Designing a minibinder for shikimate kinase

The target is shikimate kinase, with the sequence MAEKRNIFLVGPMGAGKSTIGRHLAQQLHMEFIDSDTVIEERTGADIAWVFDVEGEEGFRKREEAVINDLTEQQGIVLATGGGSVISKENRNRLSARGIVVYLETTIEKQLARTNRDKKRPLLQTDCPREVLEQLAEDRNPLYEEIADITVRTDDQSAKVVANQIVKMLEEHIM

The starting binder is SRRERRRRRMEKLMRRLEWLEEVLEKFREQFEKSRSIEEKYKIAMKMEYIIDLIENVIEELIDIAEEQ

Co-folded model of the target and the binder:
């Protein structure tokens, strides 16, 4: 294939989608886009206010529109929000319009990254394990449903994981 | 100057990070005060979005610091 395919990164919070995506895009000479950033830019309003007024459903509709627009592009590495797979429309578009890479991580690694990430010493969350387990239960089957490639990210640097993805993409494209 | 543009960009990103951390703290308070797993789950979705934005800002700050 002479044209560059889109590469879509899915996975839970703390999987390193943005960090890994930036490295991957650099290695493939592709543009990196983060959908959550685009949602914020297009919204323009106070983020907390949007959730208060429109709720989760309103956010998901905004997310769907952004995902549709971004996946119509070609040759991008797109990092998606952890909940993007909840929408069937998003799953259909991601699966149809690019190569989906599922960044798999354990609950233990998510807890470590959100509580003790060295890059974010001021960021501290006390998200209970039960909530993370419920999110994983609801979402992991959806990530698996659309994944073309699955990569385990635990205890590996973003650069190493990006290199692994490049190699797996070469095998998959064949 | 190039040094001045870099300093202004760093300051803008730091102010954005402070704002996002304030929003996250508001959601964290709501999370701690909620009494049901269902309510905590909904609040965690809001926090997840803010955390992703914070991660992007931190990565930009690291990139600028490494440009030296």
């Amino acid at each position: 294939m002479a044209e560059k395919r889109n590469i879509f990164l899915v996975g839970p919070m703390g999987a390193g989608k943005s960090t890994i995506g930036r490295h991957l895009a650099q290695q493939l000479h592709m543009e990196f886009i983060d959908s959550d950033t685009v949602i914020e830019e297009r919204t323009g309003a106070d983020i907390a206010w949007v959730f208060d007024v429109e709720g989760e459903e309103g956010f998901r509709k905004r997310e769907e529109a952004v995902i549709n627009d971004l996946t119509e592009q070609q040759g991008i590495v797109l990092a998606t929000g952890g909940g993007s797979v909840i929408s069937k429309e998003n799953r259909n578009r991601l699966s149809a319009r690019g190569i989906v890479v599922y960044l798999e991580t354990t609950i233990e690694k998510q807890l470590a990254r959100t509580n003790r990430d060295k890059k974010r010493p001021l960021l501290q969350t006390d998200c209970p394990r039960e909530v993370l387990e419920q999110l994983a239960e609801d979402r992991n089957p959806l990530y698996e449903e659309i994944a073309d490639i699955t990569v385990r990210t635990d205890d590996q640097s973003a650069k190493v994981v990006a290199n692994q993805i490049v190699k797996m993409l070469e095998e998959h494209i064949m | 100057s190039r040094r001045e543009r870099r300093r202004r960009r760093m300051e803008k990103l730091m102010r954005r990070l402070e704002w996002l951390e304030e929003v996250l703290e508001k959601f964290r308070e709501q999370f701690e005060k909620s009494r049901s797993i269902e309510e905590k789950y909904k609040i965690a979705m809001k926090m997840e979005y803010i955390i992703d934005l914070i991660e992007n800002v931190i990565e930009e700050l690291i990139d600028i610091a490494e440009e030296q």

All structures and binding effects here are computational predictions, and none was measured in an experiment.

In the binder's second helix, E48 rests against target M13 and G82 and forms a salt bridge with R139. Is the E48Y mutant predicted to bind worse than the starting design? No, it is about equivalent. Tyrosine finds no lasting partner and the binder takes a different pose, so the tie says little about the salt bridge's value. The start remains the working design.

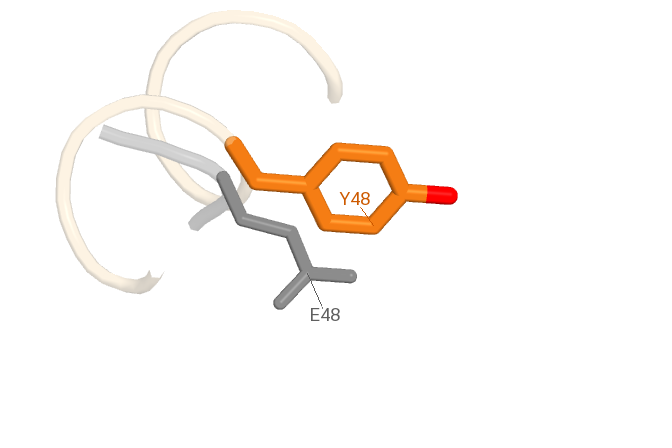
E48Y, with the old binder laid onto the new pose, old side chain gray and new orange; target residues, blue in close-ups, are too distant to appear. Throughout, dashed lines are the polar contacts of just the one model drawn; the text goes by what most predictions agree on, which may be fewer bonds.

Binder Y41, in the second helix, lies against target Q134 and L135 and hydrogen-bonds to D138. Good or bad for predicted binding: Y41D? Bad, and it is dropped. No reliable pose emerges. Aspartate probably covers too little of L135 and repels D138.

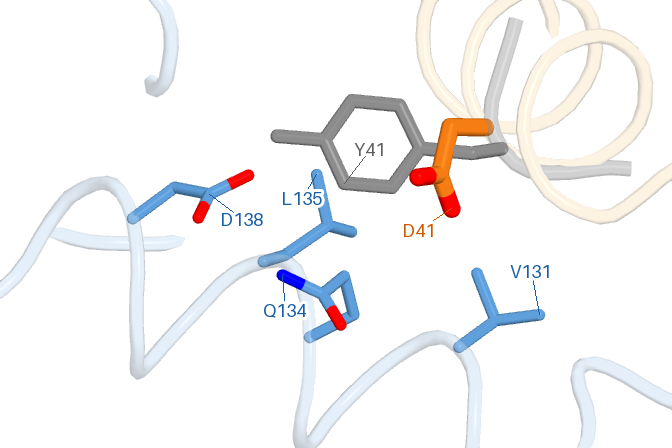
Y41D laid onto the earlier pose, with target V131, Q134, L135 and D138.

Binder F27, in the first helix, contacts target A48; in the second, A44 grazes target C127 and V131, and I50 meets target I47. Is the F27H, A44R, I50V mutant a stronger predicted binder than the working design? No, equivalent, so it is not kept. H27 and V50 lose their contacts, while R44 leans on target C127 and V131. Gains and losses may cancel.

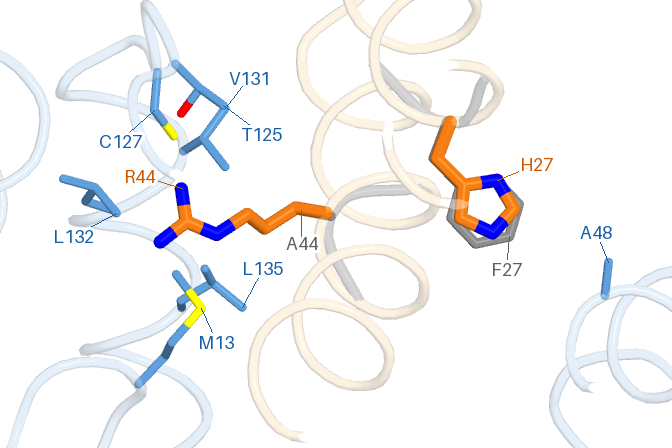
A44R and F27H, with target residues including A48, C127 and V131.

Binder R28, in the first helix, only brushes target D126. Does R28Y make the binder less effective in the model? No, it is about equally effective, and R28 stays. The ring settles against D126, but covering a charged loop residue probably earns little.

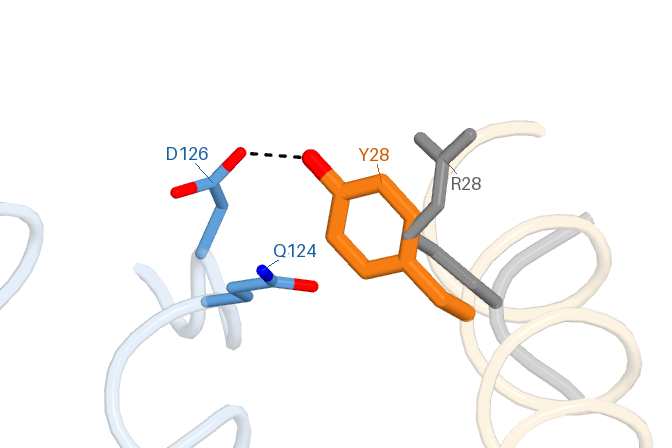
R28Y, with target Q124 and D126.

Binder E59, late in the second helix, touches and hydrogen-bonds to target T19. How does E59G alter the predicted interaction? It enhances it, and this mutant becomes the working design. Glycine merely skims target T19 and R22, but binder D52 gains a salt bridge to target K17 and a hydrogen bond to the G82 backbone. Removing the side chain may let the helix seat better.

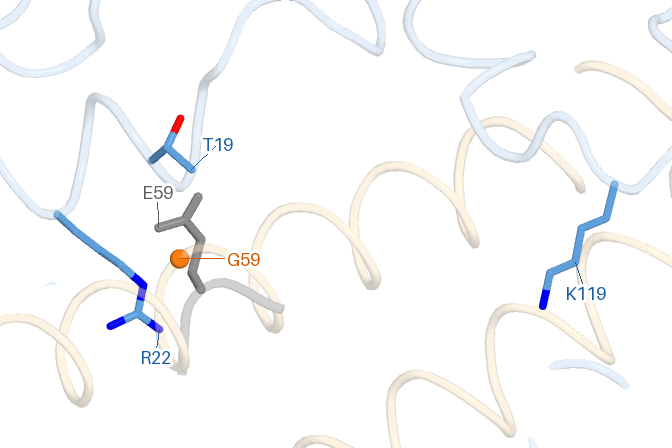
E59G, with target T19, R22 and K119.

Binder F31, in the first helix, sits against target P128 and V131. Is the F31S mutant predicted to bind worse than the working design? No, better, and it is carried forward. Serine hardly reaches P128, while binder M47 now meets target C127. Perhaps the bulky ring hindered the fit against this loop.

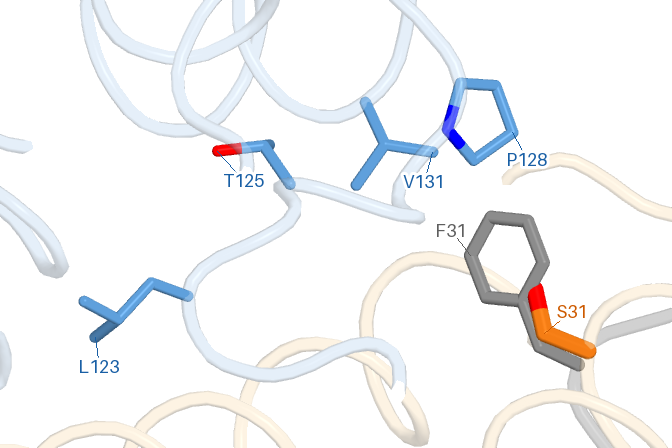
F31S, with target L123, T125, P128 and V131.

Binder R16, in the first helix, forms a salt bridge with target E40. Good or bad for predicted binding: R16N? Bad, so R16 stays. Short, neutral asparagine scarcely reaches E40, and the lost charge pair likely outweighs contacts gained elsewhere.

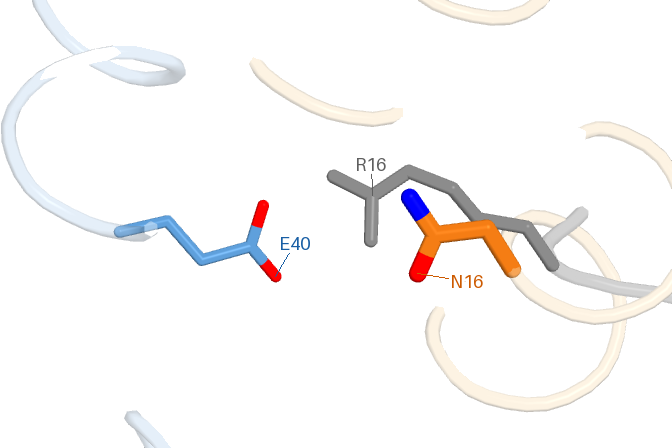
R16N, with target E40.

Along the binder's second helix, I50 touches target I47, E60 touches target R22, and D52 bonds to target K17 and G82 despite lying near the like-charged D36. Is the I50V, D52F, E60D mutant a stronger predicted binder? No, it is far weaker and is discarded. The model finds no dependable pose. Phenylalanine in a charged site is a plausible cause, though no mutation is tested alone.

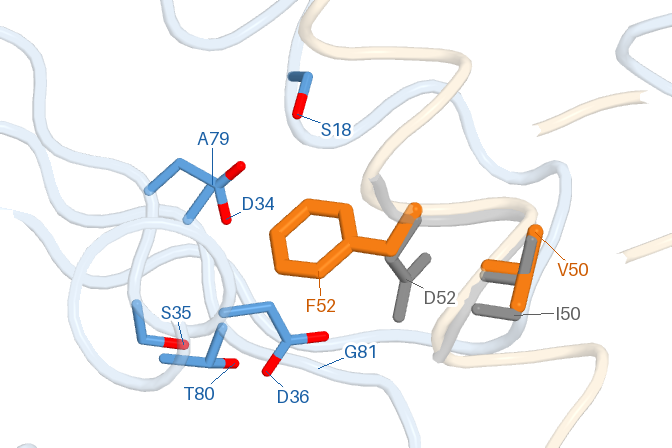
D52F and I50V, with target residues including S18, D34, D36 and G81.

Binder G59 makes only glancing contact with target T19 and R22. Does G59T make the binder less effective in the model? Yes, much less, so glycine stays. Threonine presses on both residues and hydrogen-bonds to T19. Glutamate made that bond too and also trailed glycine, suggesting that room matters more here than a hydrogen bond.

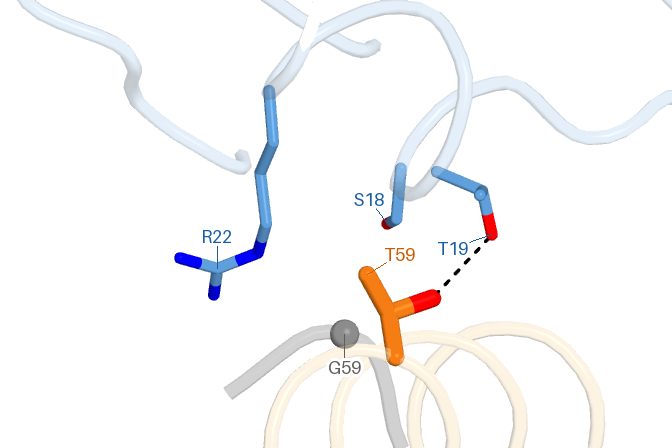
G59T, with target S18, T19 and R22.

Binder V23, in the first helix, has no consistent target contact. How does V23I alter the predicted interaction? It leaves it essentially unaltered and is not adopted. Isoleucine makes no steady contact either, which probably explains the tie.

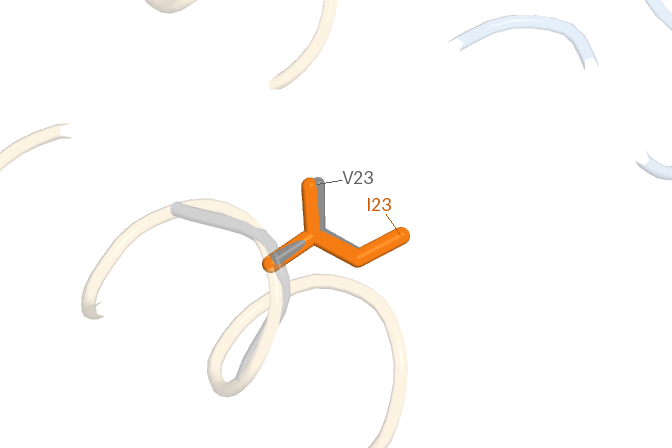
V23I, with no target residue near enough to draw.

In the binder's second helix, D52 pairs with target K17, I54 has no regular partner, and E55 hydrogen-bonds to target T19 and the backbone of G16, K17 and S18. Is the D52I, I54E, E55R mutant predicted to bind worse? Yes, far worse, and it is set aside. The pose changes, and none of the three holds a contact. Losing two acids that suit lysine and backbone NH groups is a likely reason, but the effects cannot be separated.

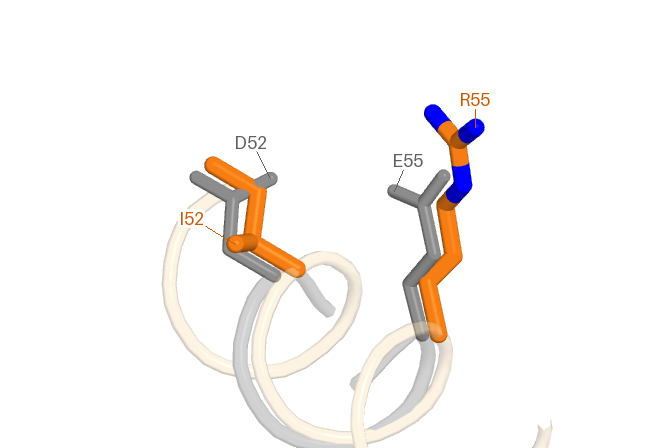
E55R and D52I, with the old binder laid onto the new pose and no target residue within drawing range.

Binder E32, in the first helix, has no stable target contact; in the second, I37 touches target E130, and K46 rests on target F51 and pairs with the target's D52. Good or bad for predicted binding: E32G, I37F and K46R together? Good, and all three enter the working design. G32 still lacks a partner, F37 spreads across target E130, V131 and Q134, and R46 keeps the lysine's contacts while adding a salt bridge to target E56. Broader packing and the extra charge pair may both help, though no single mutation can be credited.

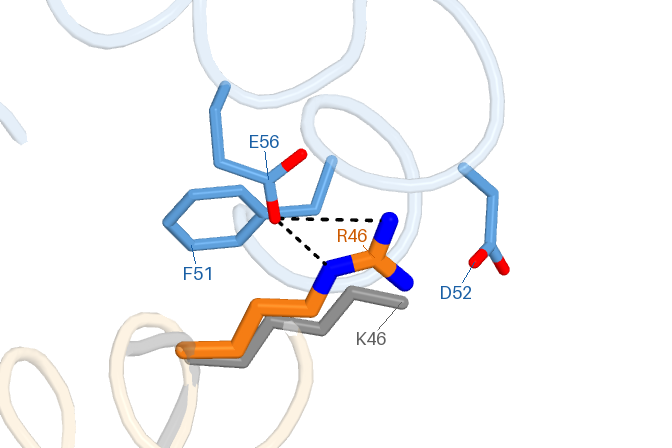
K46R, with target F51, D52 and E56.

Binder M45, in the second helix, lies against target E56. Is the M45E mutant a stronger predicted binder? No, equivalent, and methionine stays. Glutamate forms salt bridges with target R60 and R139, while binder F27 loses target A48. The cost of stripping water from these charges may offset their attraction.

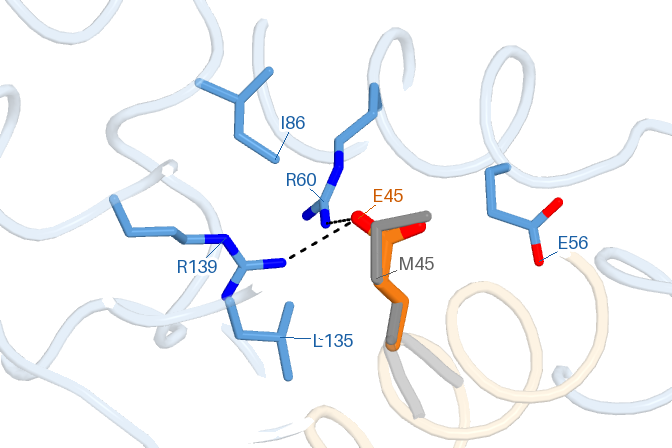
M45E, with target E56, R60, I86, L135 and R139.

Binder E55 hydrogen-bonds to the backbone of target G16, K17 and S18. Does E55D make the binder less effective in the model? No, it is about equally effective, and E55 is retained. The shorter acid pairs with target R113 instead, apparently trading one favorable polar contact for another.

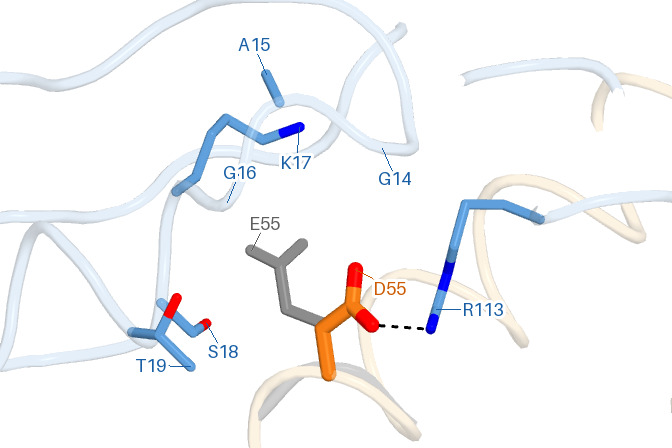
E55D, with target G14 through T19 and R113.

Binder A44 lightly touches target M13, C127, V131 and L135. How does A44P alter the predicted interaction? It greatly diminishes it, so alanine stays. The pose shifts and proline holds no contact. Since arginine was tolerated here alongside other mutations, the likely problem is proline distorting the second helix.

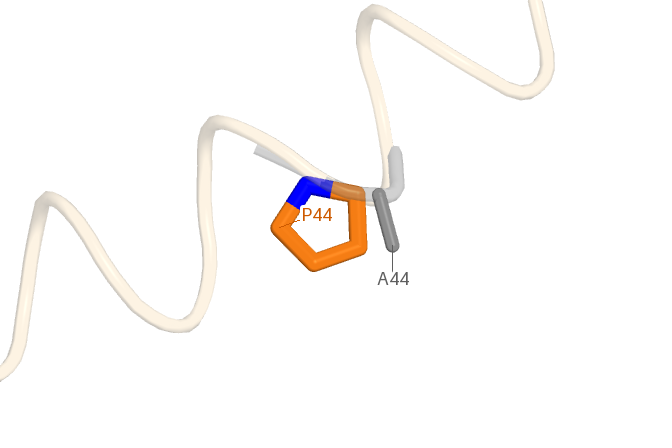
A44P, with the old binder laid onto the new pose and no target residue close enough to show.

The best design carries F31S, E32G, I37F, K46R and E59G, and is predicted to bind far better than the start. Its sequence is SRRERRRRRMEKLMRRLEWLEEVLEKFREQSGKSRSFEEKYKIAMRMEYIIDLIENVIGELIDIAEEQ

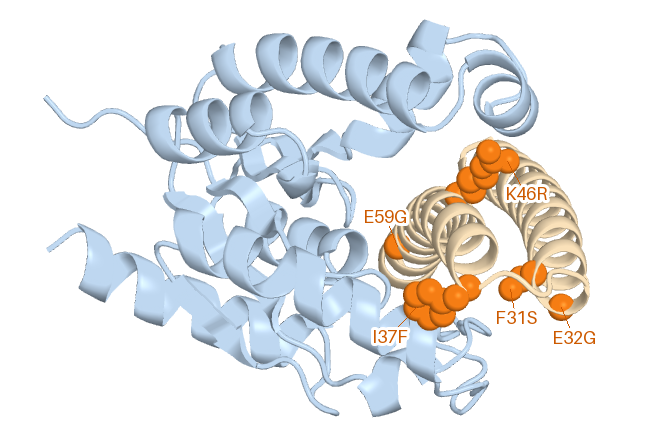
The final complex, target pale blue and binder pale orange, with side chains that differ from the start as orange spheres.

The predictions favor a binder whose second helix carries most of the interface. They favor acids at binder positions 52 and 55, facing target K17 and the nearby backbone, and aromatics at 37 and 41, covering the target helix from E130 to D138. Long basic side chains suit binder position 16, opposite target E40, and 46, opposite target D52 and E56. Binder Y49 sits among target D36, I47, F51 and F59, and binder E48 pairs with target R139, although the first is untested and replacing the second gave a tie in another pose.

The predictions also favor small residues in two places, glycine at binder position 59 and serine at 31. They argue against aspartate at 41, proline at 44, and combinations that remove the acid at 52. Added contacts alone do not ensure better predicted binding.